# Reading a minibinder interface on a Microbispora oxidoreductase

The target is a deazaflavin-dependent oxidoreductase of the nitroreductase family, from Microbispora.

Target sequence: MARRSRLFNLAIKCICDWHVRTYRRTGGRRPATMRGIPVLLLTTRGRRTGLPRTRPVGYGRDGRRFVVIASNGGDDATPAWWLNLRHDPVAEIEVGGAGGLTALKVRAVEATGEEYERLWRMMSRRHPVYEGYKGMTPRHIPVVVLDPLDALPA

Starting minibinder, 92 residues: SDEDDEGLAALFRAAIAAGDAVADDLRYDFFQDHLATAAVWSENISLKVAIVDLAVAGGLDDEVDQLLRYAENDPDAPEEAKEELRRRARRR

Here is the predicted structure of the unmutated complex.
């Protein structure tokens, strides 16, 4: 087993921090996308620690709701942010727009049935990469709706 | 900022030089998205180069190809920087 370098682990942490910090500093203009998919920052509470965890996540819009896909890039593993949301569905998002960065409190709901199919089609038509991810794993890929509760202070 | 980007570039260079088993840690998951995103959106050439070198060391051929395409299509990137990225990509 190759041991993971402490230096490399630090570099990974620093690039994640760079991404979050740069997104906030530029009002969501940089990075505006990951692999062509628009990005928001999703802050969930760690299910073991209770501490906030912030990740950039690709998203789509469905009216006033935000749609995110727990694809983990086609990996068999479920992304931690979805596990956190299953434990505590109240989260915060930060999203860039014409007026700068908007922070919102949201409630996460897993889409099912006809809503799942509609939202999957919407997301995959906009971003065909999701169909590729679906082919990489036999597991069901959750579609998660982030429904705004209230506008958060800027 | 340029200082943050230079620091990150130095950390990546140090990780490569340490003979790290980076390929096992460079999954297709969230880290790869962050790495590619930083390489595309950073204006710092040292960071772009360090990320390409890291991808080369990790055997991430598709990512190296994508990073090179982004650089070739960037009208603001100096030709010297594009040539440097081409050179690094060829060492695969």
């Amino acid at each position: 087993m190759a041991r993971r370098s402490r230096l490399f682990n630090l570099a990974i942490k620093c690039i994640c921090d760079w991404h979050v910090r740069t997104y906030r500093r530029t009002g969501g203009r940089r990075p505006a996308t990951m692999r062509g998919i628009p990005v928001l920052l999703l802050t969930t509470r760690g299910r073991r620690t209770g501490l906030p965890r912030t990740r950039p996540v690709g998203y789509g819009r469905d009216g006033r709701r935000f749609v995110v896909i727990a694809s983990n890039g086609g990996d068999d593993a479920t992304p931690a942010w979805w596990l956190n949301l299953r434990h505590d569905p109240v989260a915060e998002i930060e999203v860039g727009g014409a007026g700068g960065l908007t922070a919102l409190k949201v409630r996460a709901v897993e889409a099912t049935g006809e809503e799942y199919e509609r939202l999957w089609r919407m997301m995959s038509r906009r971003h065909p990469v999701y169909e590729g991810y679906k082919g990489m794993t036999p597991r069901h890929i959750p579609v998660v709706v982030l429904d705004p509760l209230d506008a958060l202070p800027a | 900022s340029d200082e943050d980007d230079e620091g990150l570039a130095a950390l990546f260079r140090a990780a490569i030089a340490a003979g790290d088993a980076v390929a096992d840690d460079l999954r297709y998951d969230f880290f790869q998205d962050h790495l590619a995103t930083a390489a595309v959106w950073s204006e710092n050439i040292s960071l772009k180069v360090a990320i390409v070198d890291l991808a080369v060391a990790g055997g991430l051929d598709d990512e190296v190809d994508q990073l090179l395409r982004y650089a070739e299509n960037d009208p603001d990137a100096p030709e010297e920087a594009k040539e440097e990225l081409r050179r690094r990509a060829r060492r695969r």

The site centers on a target helix bearing Leu7, Phe8, Ala11, Ile15 and Trp18, with nearby loops contributing Arg30 through Arg35, Gly73 and Asp75. Every structure and binding outcome here is computed rather than measured. Each variant mutates the baseline, the best binder up to that point.

## 1. F31D/W41N

Binder Phe31 has no consistent partner, while Trp41 lies against target Arg30, Pro31 and Ala32 and hydrogen-bonds to the Thr33 backbone. Suppose F31D/W41N were introduced. What would happen to binding?

Prediction: It would probably weaken. The binder cannot be placed reliably. Losing aromatic surface may be responsible, but neither mutation can be singled out.

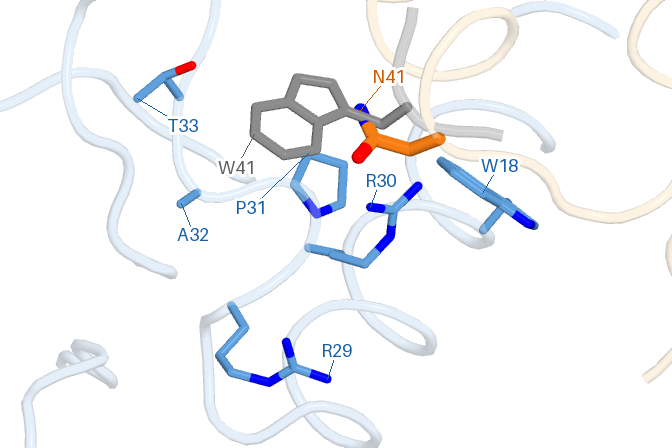
W41N near target Arg30, Pro31 and Thr33, with the old side chain gray, the new one orange and target residues blue. In every panel, a dashed line is a polar contact in that particular model; the discussion ignores those that don't recur across predictions.

## 2. L54P

Leu54, in the binder's fourth helix, touches target Phe8. Would L54P compromise the binder's hold?

Prediction: Yes, probably severely. No dependable binding geometry emerges. Proline lacks the backbone hydrogen donor that helices rely on, so it may distort the fold.

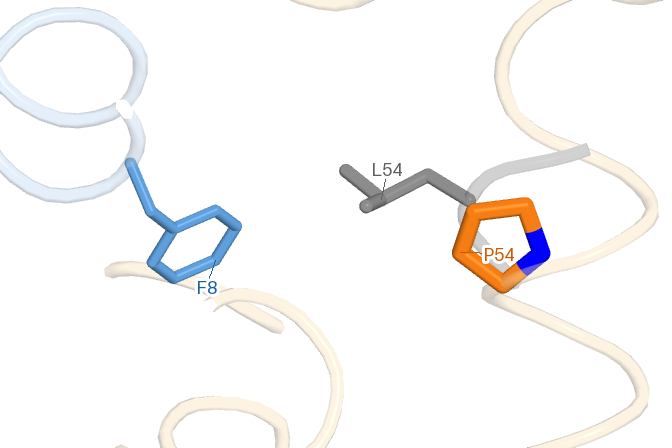
L54P, overlaid on the baseline pose, beside target Phe8.

## 3. D25L/T37I/L54I

Binder Asp25 forms a salt bridge with target Arg4 and, like binder Leu54, touches target Phe8. Binder Thr37 meets target Pro31 and Met34. Statement: D25L/T37I/L54I would impair recognition. True?

Prediction: True, recognition would likely suffer greatly. The pose becomes uncertain. Isoleucine branches close to the backbone and may fit these helical sites poorly, though the three effects cannot be separated.

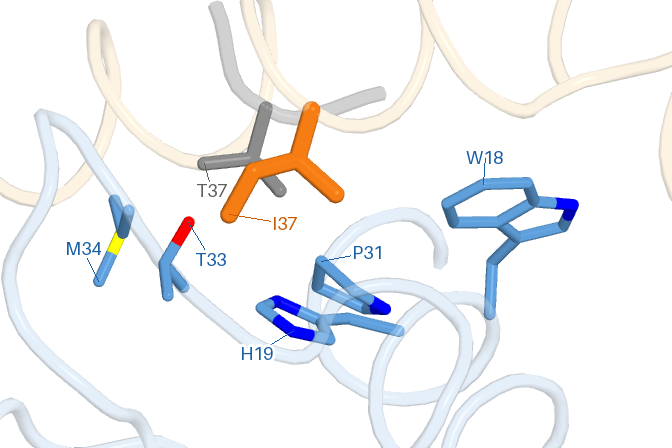
T37I near target His19, Pro31 and Met34.

## 4. D5V/F31W

Asp5, in the binder's first helix, hydrogen-bonds to target Trp18, while binder Phe31 has no regular contact. What would happen to binding with D5V/F31W?

Prediction: It would probably weaken sharply. The complex has no well-defined arrangement. Valine's side chain cannot accept that hydrogen bond, and tryptophan may be too bulky; either could contribute.

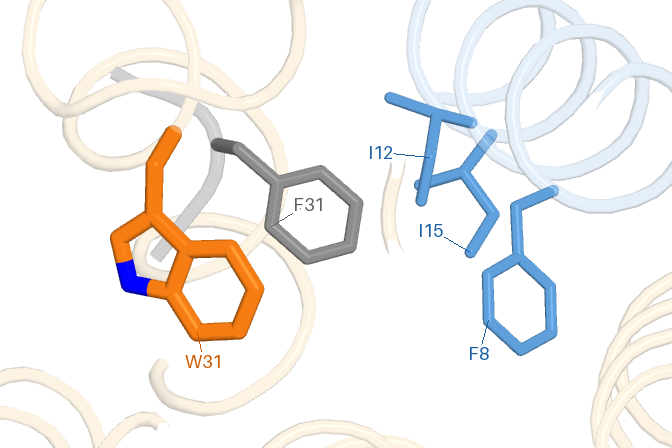
F31W near target Phe8, Ile12 and Ile15.

## 5. A15I/Q66E

Binder Ala15 touches target Phe8, while Gln66, in the binder's fifth helix, has no lasting partner. Would A15I/Q66E compromise the hold?

Prediction: Unlikely; the hold would probably tighten, and this becomes the baseline. Ile15 reaches target Leu7, and Glu66 forms a salt bridge with target Arg35. Added nonpolar surface and complementary charge are both plausible contributors.

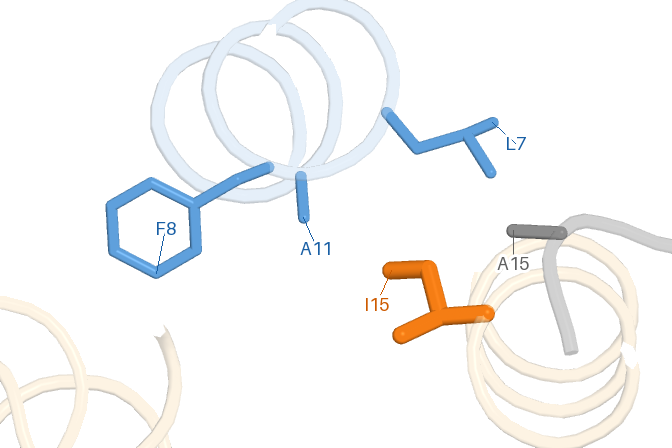
A15I near target Leu7, Phe8 and Ala11.

## 6. F30L/F31N

Neither Phe30 nor Phe31, in the binder's third helix, consistently touches the target. Statement: F30L/F31N would impair recognition. True?

Prediction: True, recognition would likely be impaired. Leu30 meets target Ile12 and Asn31 hydrogen-bonds to target Asn72, but the binder shifts, losing contacts with target Ala11 and Asp75. The rings may help position the binder, so new contacts need not mean a net gain.

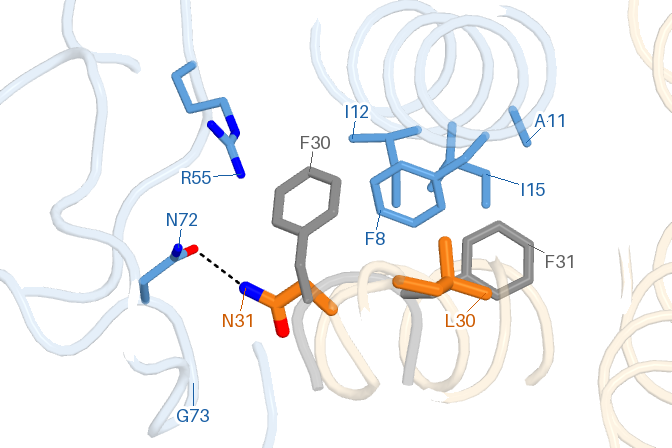
F30L/F31N near target Ile12, Asn72 and Gly73.

## 7. D25V/W41Q

Binder Asp25 touches target Arg4, and binder Trp41 spans the target loop from Arg30 to Thr33. Suppose D25V/W41Q were introduced. How would binding respond?

Prediction: It would probably weaken. Val25 meets target Phe8, and Gln41 keeps target Pro31 and a backbone hydrogen bond to Arg30. Salt bridges to target Arg30 and Arg35 disappear, which may explain the decline.

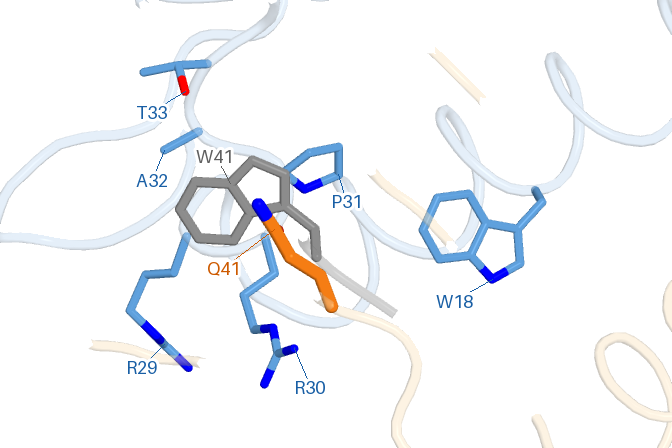
W41Q near target Arg30, Pro31, Ala32 and Thr33.

## 8. T37V/W41N

Binder Thr37 rests against target Pro31 and Met34, on the loop that binder Trp41 also covers. Would T37V/W41N compromise the hold?

Prediction: Unlikely; the hold probably stays about the same, and the baseline stands. Asn41 retains only target Pro31, but Val37 adds target His19, and binder Asp25 gains hydrogen bonds to target Ser5. These gains may offset the missing ring.

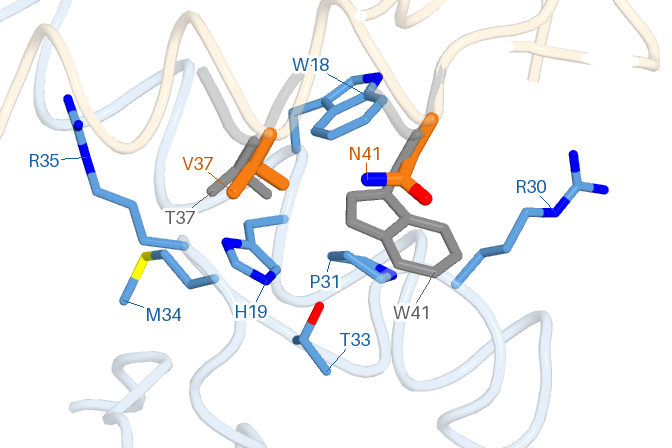
T37V/W41N near target His19, Pro31 and Met34.

## 9. F12N

Phe12, in the binder's first helix, sits against target Ala11 and Ile15. Statement: F12N would impair recognition. True?

Prediction: True, and the expected loss is large. No trustworthy pose remains. A small polar amide is presumably a poor substitute for a ring covering this nonpolar patch.

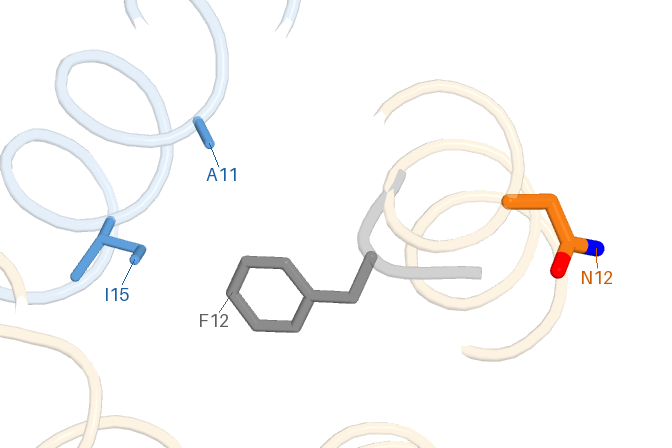
F12N, overlaid on the baseline pose, beside target Ala11 and Ile15.

## 10. L8D

Binder Leu8 nestles among target Cys14, Ile15 and Trp18. Suppose L8D were introduced. What would happen to binding?

Prediction: It would probably weaken. The binder shifts, and Asp8 forms a salt bridge with target Arg21. That pairing apparently fails to repay the lost hydrophobic contact.

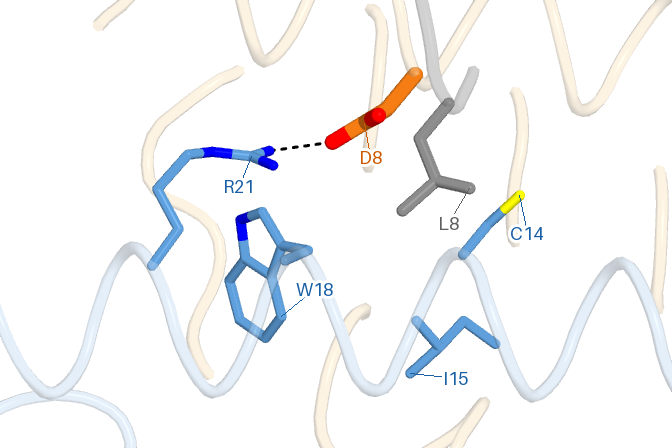
L8D near target Cys14, Ile15, Trp18 and Arg21.

## 11. L8K/E66D

Binder Leu8 occupies that same nonpolar patch, while Glu66 pairs with target Arg35. Would L8K/E66D compromise the hold?

Prediction: Yes, probably by a wide margin. The binder's placement is unresolved. Lysine brings charge to a greasy surface near target Arg21, and the shorter aspartate may struggle to reach target Arg35.

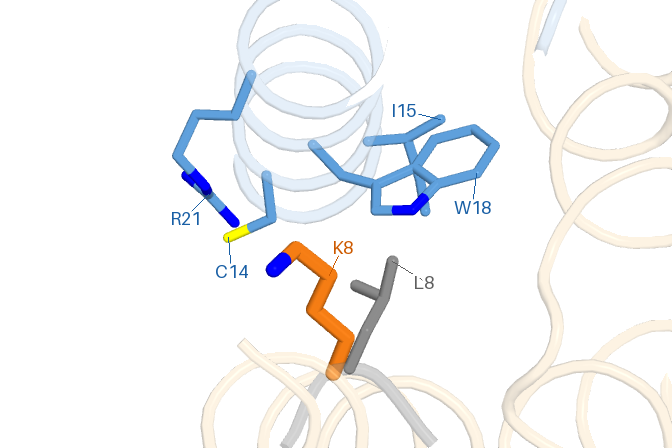
L8K near target Cys14, Ile15, Trp18 and Arg21.

## 12. D25K/L26Y

In the binder's second helix, Asp25 touches target Arg4, and Leu26 only grazes target Phe8. Statement: D25K/L26Y would impair recognition. True?

Prediction: Not true; recognition likely stays steady, and the baseline is kept. Lys25 finds no stable partner, while Tyr26 settles against target Phe8. A loss and a gain may cancel, or both may matter little.

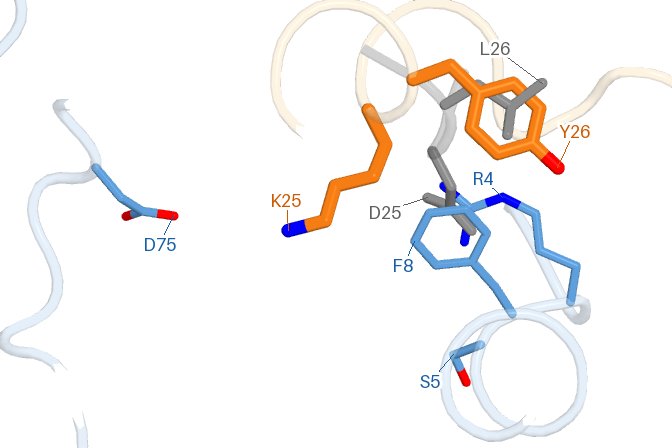
D25K/L26Y near target Arg4, Ser5 and Phe8.

## 13. D29N

Asp29, in the binder's third helix, makes no persistent target contact. Suppose D29N were introduced. What would happen to binding?

Prediction: It would likely improve, and the mutation is carried forward. Asn29 hydrogen-bonds to the backbone of target Gly73 and touches target Met136. Unlike charged aspartate, the neutral amide can donate a hydrogen bond and is easier to bury, which probably helps.

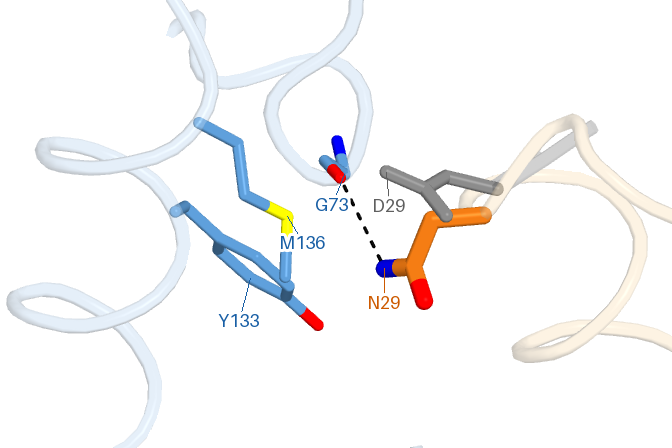
D29N near target Gly73, Tyr133 and Met136.

## 14. I15L/E63L

Binder Ile15 touches target Leu7, and Glu63, in the binder's fifth helix, pairs with target Arg35. Would I15L/E63L compromise the hold?

Prediction: Unlikely; the hold would probably tighten greatly, giving a new baseline. Leu15 meets target Ala11 as well as Leu7, while Leu63 has no regular partner. Leucine may fit better at 15, and binder Glu66 may make the lost salt bridge dispensable, but neither mutation is tested alone.

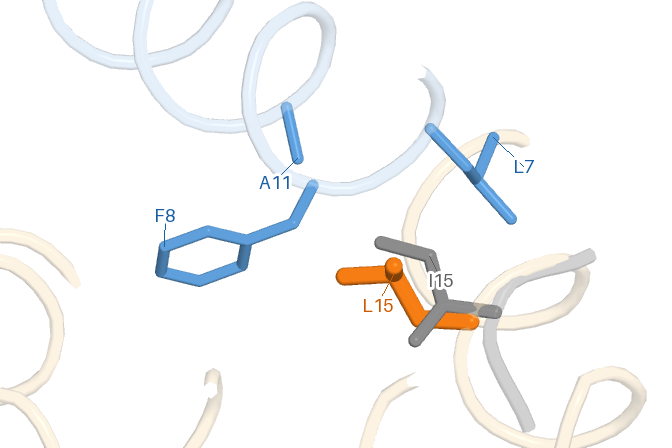
I15L near target Leu7, Phe8 and Ala11.

## 15. L8V/L11V/Y28S

Binder Leu8 touches target Cys14, Ile15 and Trp18; binder Leu11 meets target Leu10, Ala11 and Cys14; and Tyr28, in a binder loop, contacts target Arg4, Phe8 and Asp75. Statement: L8V/L11V/Y28S would impair recognition. True?

Prediction: Not true; recognition would likely improve, and all three are kept. Val8 retains target Cys14 and Trp18, Val11 retains target Leu10 and Ala11, and Ser28 hydrogen-bonds to target Asp75. Binder Asp5, Phe12 and Asn29 also gain contacts, so the smaller side chains may together allow closer seating.

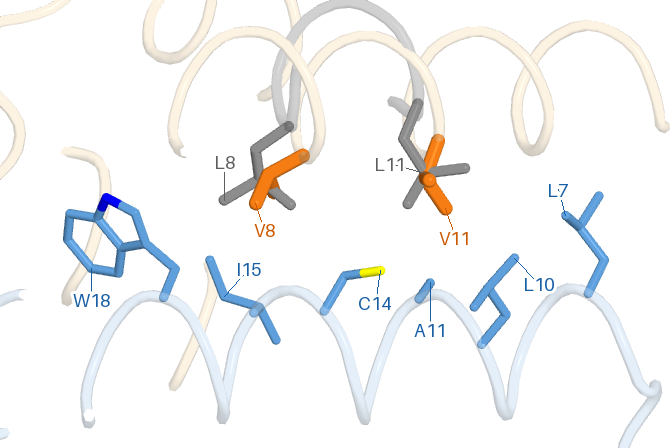
L8V/L11V near target Leu10, Ala11, Cys14 and Trp18.

## What this target wants

The best design overall is variant 15, carrying L8V/L11V/A15L/Y28S/D29N/E63L/Q66E. Its predicted binding is far better than that of the start, and its modelled interface is confident.

Final sequence: SDEDDEGVAAVFRALIAAGDAVADDLRSNFFQDHLATAAVWSENISLKVAIVDLAVAGGLDDLVDELLRYAENDPDAPEEAKEELRRRARRR

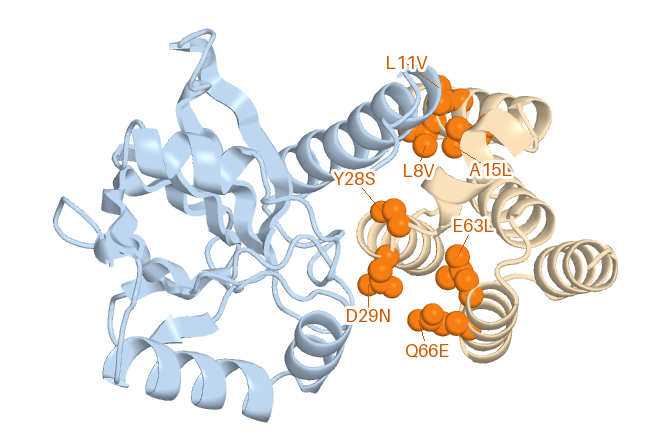
The final complex, with the target pale blue, the binder pale orange and side chains that differ from the start as orange spheres.

The predictions favor a nonpolar face along the target helix: binder Phe12 and Leu15, with valine sufficient at 8 and 11. Around it, they favor matched polar groups: binder Asn29 for the target's Gly73 backbone, Ser28 for target Asp75, and acidic residues at 43 and 66 for target Arg30 and Arg35. Among the favorable mutations, only D29N is isolated.

The predictions disfavor charge at binder position 8, a small polar residue at 12 and proline at 54. They also lean toward keeping binder Phe31, since every variant replacing it fares worse, though always alongside another mutation. Binder Trp41 suits the target loop around Pro31, but its replacement by asparagine appears tolerable when paired with valine at 37.